# Changing a helical minibinder against a Marinilabiliaceae sorting domain

The binder covers a largely nonpolar patch of strands and loops on its target, a secretion system C-terminal sorting domain-containing protein from a Marinilabiliaceae bacterium. The patch includes a tryptophan, a proline-rich turn, a cluster of aliphatic side chains and a lysine.

Target sequence: MPASDVSLTANFDILTSLNDKEATIIQVWPNPFEAEILISGGTDIKQVTLVTLLGETIFKTDYSVSNIQTSHLSPGVYILKIEDNDGRISSYTLIKK

Starting binder, with 63 residues and two helices: HPPSREEIERLVAQRDDNVKAYEEQKEKLEKLDGDERERALALLEDAGESMENQYERYKRMLQ

A model of the two together, with the target as the first chain:
Amino acid sequence: MPASDVSLTANFDILTSLNDKEATIIQVWPNPFEAEILISGGTDIKQVTLVTLLGETIFKTDYSVSNIQTSHLSPGVYILKIEDNDGRISSYTLIKK
Amino acid sequence: HPPSREEIERLVAQRDDNVKAYEEQKEKLEKLDGDERERALALLEDAGESMENQYERYKRMLQ
Repeated sequence: MPASDVSLTANFDILTSLNDKEATIIQVWPNPFEAEILISGGTDIKQVTLVTLLGETIFKTDYSVSNIQTSHLSPGVYILKIEDNDGRISSYTLIKK
Repeated sequence: HPPSREEIERLVAQRDDNVKAYEEQKEKLEKLDGDERERALALLEDAGESMENQYERYKRMLQ
């Protein structure tokens, strides 16, 4: 992969925390969200799922996305699940405003 | 795409509105019953902590 294609350098300050820089860390933002949920970092993403608090699926893909359009969603609590090809699942609890 | 400085400035300026959105969801979830209420409030608390951490990161980016 080209070195100039390091979108992870804009890895929204997860790297300003106490520890090592991790170019592969998934960032999900903003929270609260309105029109979109942005996803950066992470490679080899197998699946992205957005569910309601009650577990009802709102959005699901079988590939990597960097942006989910969410302006149609009602205010509430949502869970974003990201599964990589290694089977690791990351969960993010987000507020729609 | 990563946020622009303008987007970060807007998000930092919206802190009071974002806290209000959190509190509105808390009031809504406190009306649930039993184990569902406890689970929902725990999830909301996680979201609230993430929201404050994001705010602090954004503030540092603008300094």

All structures and outcomes here are computed rather than measured, so read every effect on binding as a prediction. Each mutant is made from, and compared with, the best design so far, called the parent.

## His1 to Ser

The binder's His1, in the opening loop, grazes target Trp29. What does serine do here?

Prediction: The change is predicted to be helpful, and Ser1 is carried forward. Serine still brushes Trp29 and now also target Ser40, perhaps because a smaller residue lets the chain end settle closer.

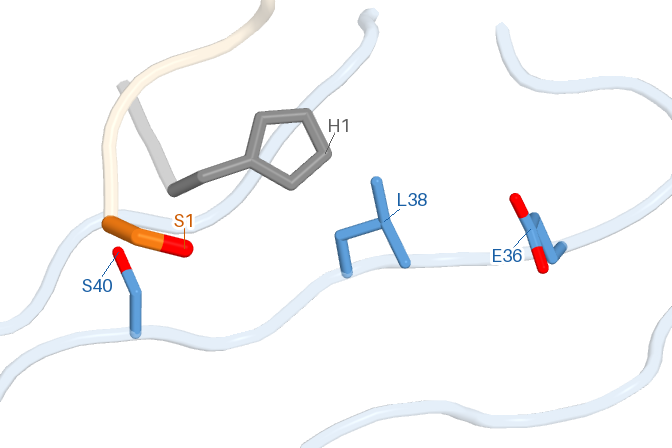
His1 to Ser, with the old side chain in gray, the new one in orange, and target Glu36, Leu38 and Ser40 in blue. Only one of the repeated predictions is pictured each time, with dashes for its possible hydrogen bonds; the discussion ignores those that don't recur across predictions.

## Gln25 to Asn

Gln25, in the binder's first helix, rests on target Gly76. What if it is shortened to asparagine?

Prediction: The mutant ranks far lower, and no reliable binding pose emerges. The shorter polar side chain may cover the glycine poorly.

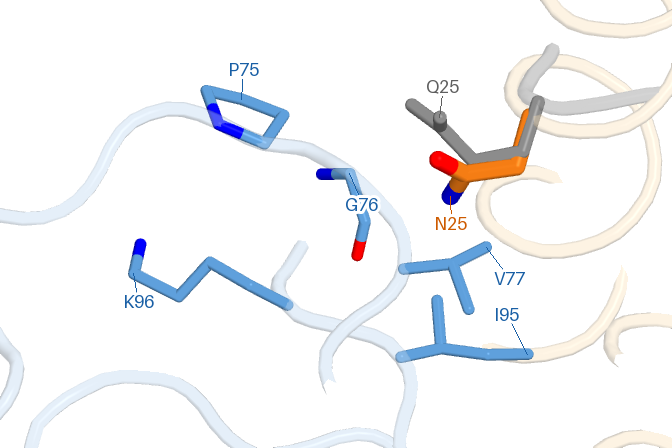
Gln25 to Asn, near target Pro75, Gly76 and Val77.

## Leu43 to Phe

Leu43, in the binder's second helix, lies against target Leu53 and Ile79. How does phenylalanine compare?

Prediction: It brings a large predicted loss and leaves the binder's placement uncertain. A rigid ring may fit poorly among these branched side chains.

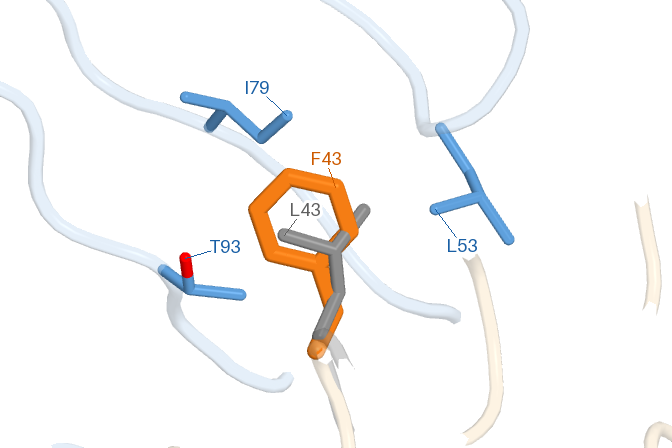
Leu43 to Phe, laid onto the parent's pose, with target Leu53, Ile79 and Thr93.

## Leu43 to Phe and Leu44 to Gln

Binder Leu43 meets target Leu53 and Ile79, while its neighbor Leu44 meets target Val77 and Ile95. What if they become phenylalanine and glutamine?

Prediction: The calculation strongly disfavors the pair and finds no dependable pose. Phe43 alone is already enough for a large loss, so the glutamine's share is unknown.

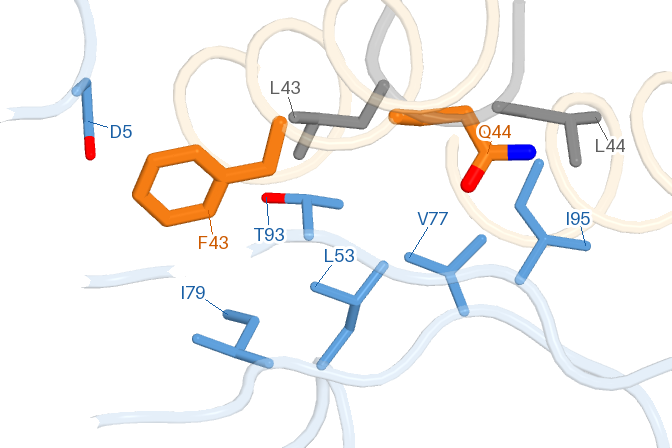
Leu43 to Phe and Leu44 to Gln, with target Leu53, Val77, Ile79 and Ile95.

## Gln54 to Ala

Gln54, in the binder's second helix, hydrogen-bonds to the backbone of target Asn31. What happens with alanine?

Prediction: The change is predicted to be very harmful, and the complex becomes poorly defined. A methyl group cannot make that hydrogen bond, which probably helps position the helix.

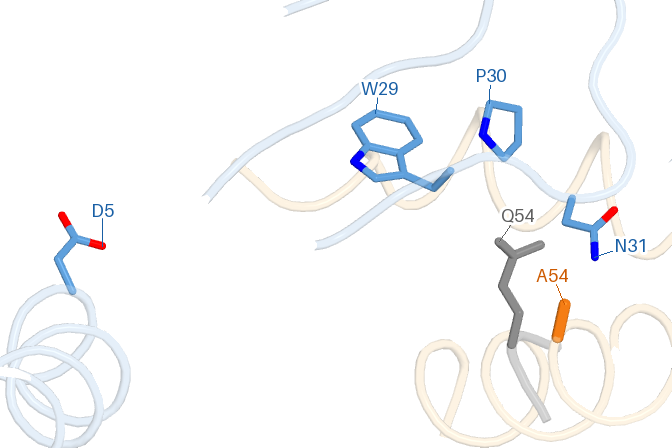
Gln54 to Ala, beside target Trp29, Pro30 and Asn31.

## Ala40 to Ile and Met51 to Arg

On the same helix, Ala40 skims target Leu53, and Met51 lies over target Asn31 and Pro32. How do isoleucine and arginine fare in their places?

Prediction: Together they rank far lower, with no settled pose. Added bulk at position 40 or a charge against the target's turn could be responsible.

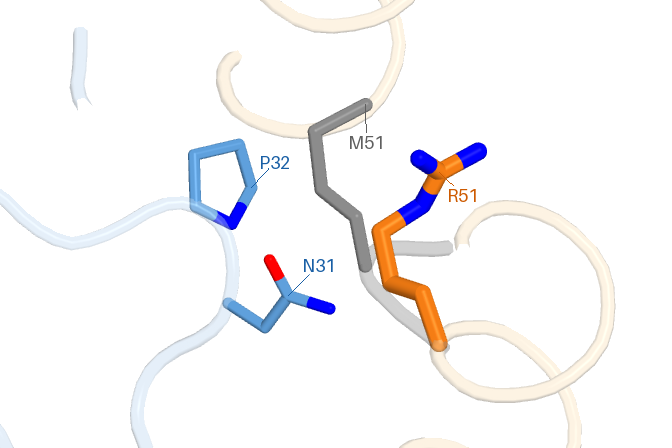
Met51 to Arg, with target Asn31 and Pro32.

## Gln25 to Met

Binder Gln25 sits against target Gly76. What about methionine, similar in length but nonpolar?

Prediction: This is a large predicted loss, and the binder cannot be placed with confidence. Shortening therefore cannot explain both losses at this position, and the cause remains unclear.

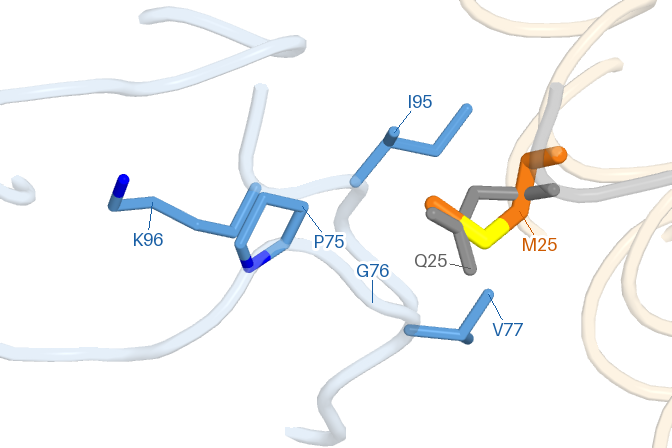
Gln25 to Met, near target Pro75, Gly76 and Val77.

## Arg57 to Ala

Arg57, in the binder's second helix, has no lasting contact with the target. What does alanine do there?

Prediction: It is strongly disfavored by the calculation, which yields no trustworthy pose. Direct contacts do not explain this, though the arginine might support the binder's fold or charge balance.

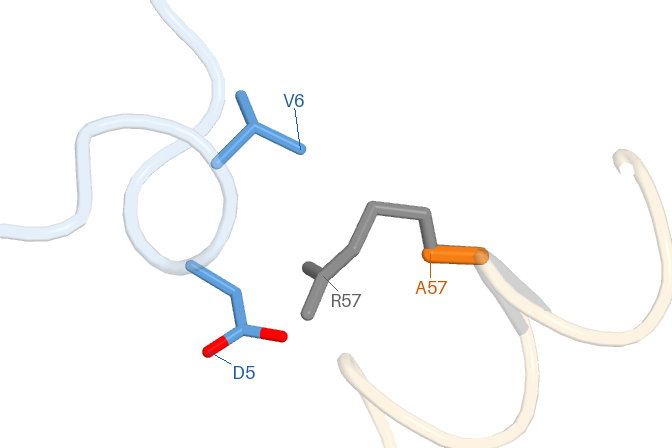
Arg57 to Ala, laid onto the parent's pose, with target Asp5 and Val6.

## Leu44 to Phe

Binder Leu44 nestles against target Val77 and Ile95. What if it becomes phenylalanine?

Prediction: The mutant ranks much lower and lacks a clear pose. Both residues are hydrophobic, so size or shape is the likely problem.

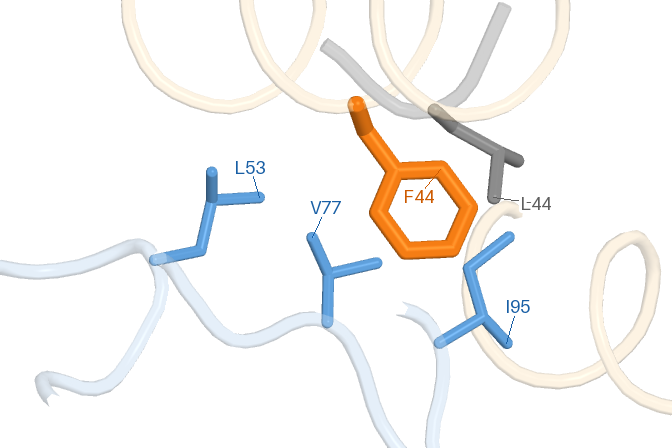
Leu44 to Phe, with target Leu53, Val77 and Ile95.

## Ala40 to Leu and Asn53 to Ser

In the binder's second helix, Ala40 just reaches target Leu53, while Asn53 has no regular partner on the target. What follows from leucine and serine, respectively?

Prediction: The pair is predicted to be very harmful and gives no convincing pose. Both mutants that enlarge Ala40 lose, hinting at crowding, but neither isolates that change.

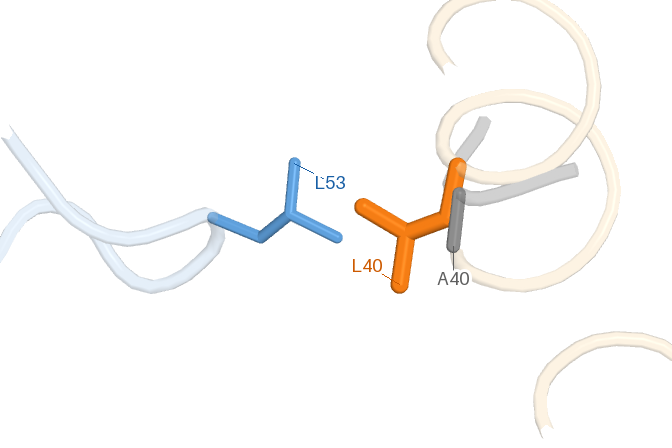
Ala40 to Leu, beside target Leu53.

## Asn18 to Asp

Asn18, in the binder's first helix, rests on target Pro32 and hydrogen-bonds to target Lys97. How does aspartate compare?

Prediction: It gives a large predicted gain, and Asp18 joins Ser1 in the parent. Aspartate keeps the Pro32 contact and forms a salt bridge with Lys97. The likely advantage is a complementary charge added with almost no change in shape.

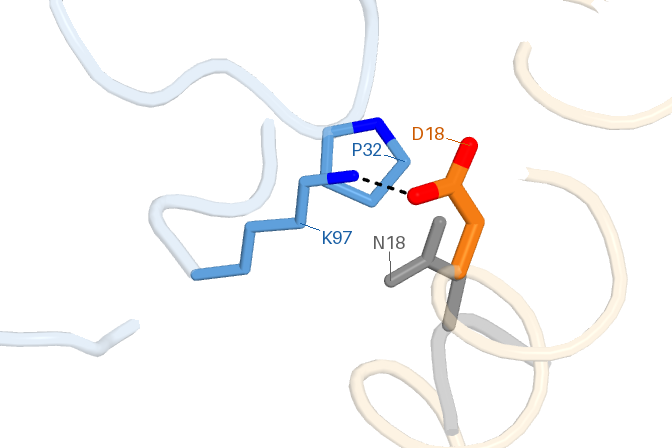
Asn18 to Asp, with target Pro32 and Lys97.

## Tyr58 to Phe

Tyr58, late in the binder's second helix, lightly touches target Trp29. What if it becomes phenylalanine?

Prediction: The change is predicted to be harmless but no improvement, so it is not kept. Phe58 sits more fully against Trp29, yet the extra contact apparently adds little.

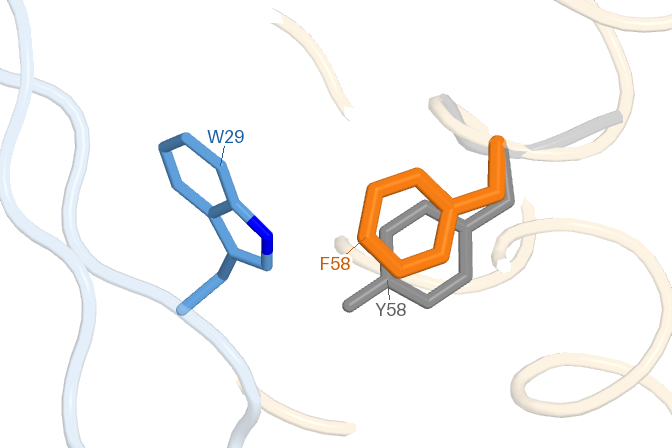
Tyr58 to Phe beside target Trp29, with the old binder laid onto the new pose.

## Ala21 to Thr

Ala21, in the binder's first helix, makes glancing contact with target Lys97. What does threonine do?

Prediction: The mutant ranks about level with the parent, which keeps Ala21. Threonine presses on target Pro32 and Lys97, but the pose also shifts, possibly offsetting the added packing.

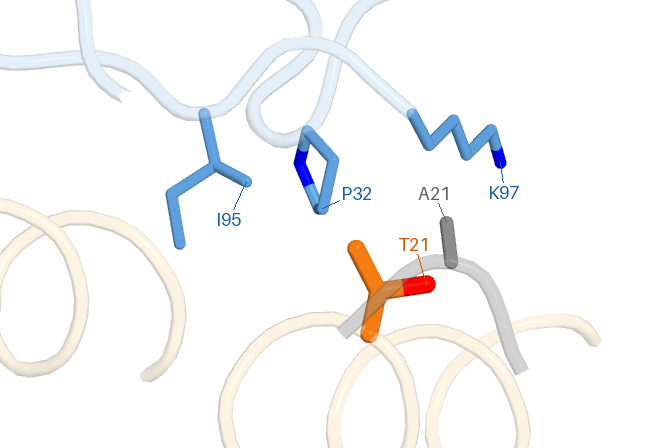
Ala21 to Thr, with target Pro32, Ile95 and Lys97.

## Tyr22 to Ser and Leu29 to Ile

In the binder's first helix, Tyr22 covers target Ile95 and Leu29 meets target Leu53. What if they become serine and isoleucine?

Prediction: The combination is disfavored by the calculation. Ile29 keeps the Leu53 contact, whereas Ser22 hardly reaches Ile95. Losing the ring's coverage is a plausible cause, although neither change is tested alone.

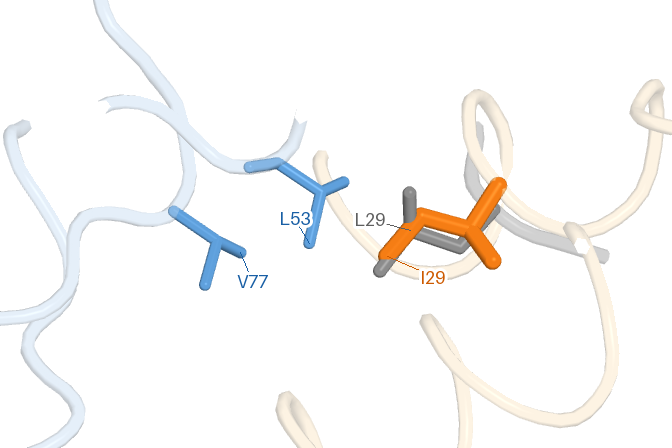
Leu29 to Ile, with target Leu53 and Val77.

## Leu11 to Ile and Gln54 to Arg

Leu11, in the binder's first helix, leans on target Pro30, and binder Gln54 bonds to the backbone of target Asn31. How do isoleucine and arginine fare there?

Prediction: The result is a predicted loss. Neither new residue holds a steady target contact. Binder Ala21 gains packing against target Lys97, but binder Gln14 loses its hydrogen bond to that lysine, and binder Pro3 leaves target Trp29. As with Ala54, the missing backbone bond may matter, though the two changes are not separated here.

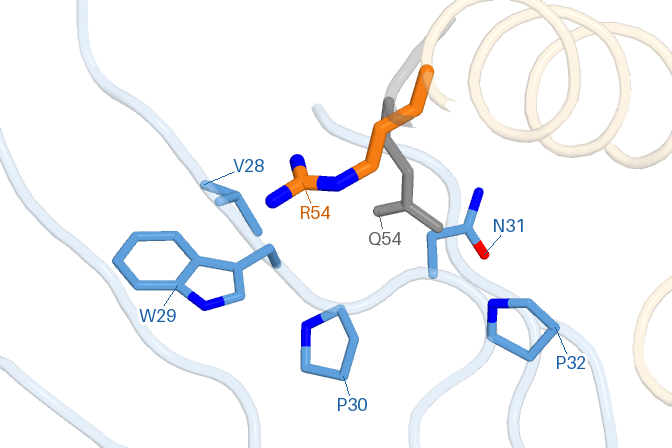
Gln54 to Arg, near target Trp29, Pro30, Asn31 and Pro32.

## Gln25 to Leu

Binder Gln25 still rests on target Gly76. What happens with leucine?

Prediction: The calculation favors neither residue, and the parent stays. Leucine also covers Gly76, so the amide seems dispensable. Its shape may fit better than asparagine's or methionine's, but those mutants lack Asp18, which clouds the comparison.

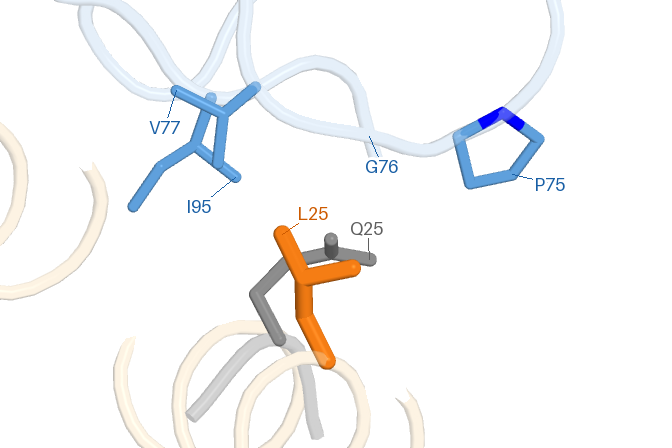
Gln25 to Leu, with target Pro75, Gly76, Val77 and Ile95.

## Leu44 to Asn

In the current parent, binder Leu44 lies against target Ile95. What does asparagine do in its place?

Prediction: The mutant ranks far lower. Asn44 contacts target Val77 instead of Ile95. A polar amide probably pays to shed water here without finding a hydrogen-bond partner in either side chain.

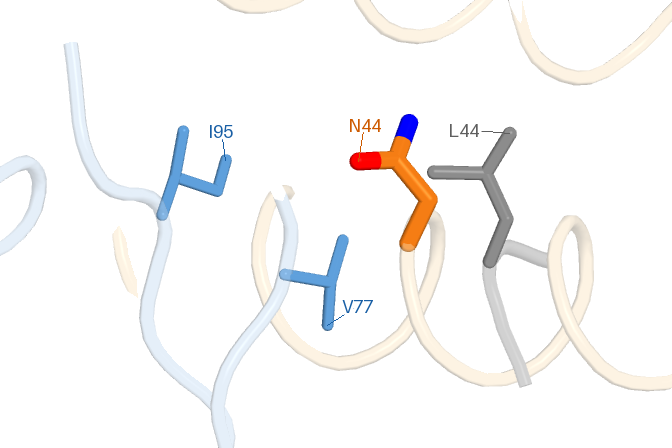
Leu44 to Asn, with target Val77 and Ile95.

## Leu11 to Ile and Gln25 to Leu

Binder Leu11 meets target Pro30, and binder Gln25 meets target Gly76. What if they become isoleucine and leucine together?

Prediction: The pair is favored by the calculation, and both changes are kept. Each residue retains its partner, so the contacts do not explain the gain. Since Leu25 alone is neutral in the same parent, Ile11 appears to make the difference, though it may need Leu25 to do so.

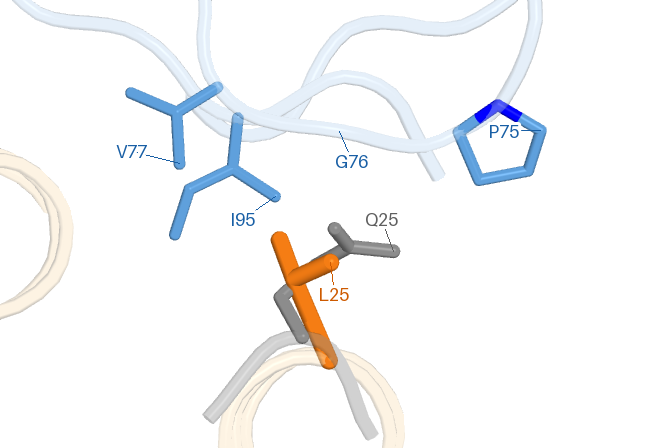
Gln25 to Leu in the double mutant, with target Pro75, Gly76, Val77 and Ile95.

## The resulting design

The best design overall combines His1 to Ser, Leu11 to Ile, Asn18 to Asp and Gln25 to Leu. It ranks far higher than the start, and its interface is predicted with confidence.

Final sequence: SPPSREEIERIVAQRDDDVKAYEELKEKLEKLDGDERERALALLEDAGESMENQYERYKRMLQ

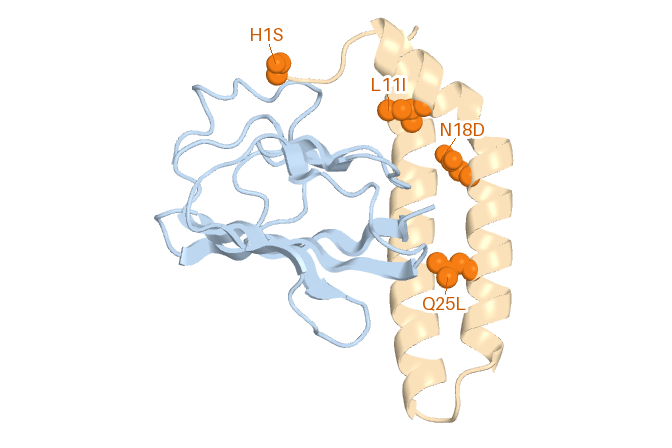
The whole final complex, with the target in pale blue, the binder in pale orange and side chains that differ from the start as orange spheres.

## What does this target want from a binder?

Most clearly, the predictions favor a negative charge facing target Lys97, supplied by binder Asp18 and accompanied by a hydrogen bond from binder Gln14. They also favor glutamine at binder position 54, bonding to the backbone of target Asn31.

On the nonpolar patch, they favor leucine at binder positions 43 and 44, the first against target Leu53, Ile79 and Thr93, the second against target Val77 and Ile95. Binder Tyr22 adds cover over Ile95, and binder Met51 lies on target Asn31 and Pro32, though neither is changed alone. Binder Ala47 and Arg39 also contact the target, but no alternatives are tried.

Around this core, the favored design has a small Ser1, whose backbone hydrogen-bonds to target Ser40, and the branched pair Ile11 and Leu25 against target Pro30 and Gly76.

The predictions argue against phenylalanine at binder position 43 or 44, asparagine at 44, and giving up Gln54. Asparagine or methionine at 25 and alanine at 57 are also disfavored, at least without Asp18. Bulk at 40, arginine at 51 and serine at 22 call for caution, although that evidence comes only from paired changes.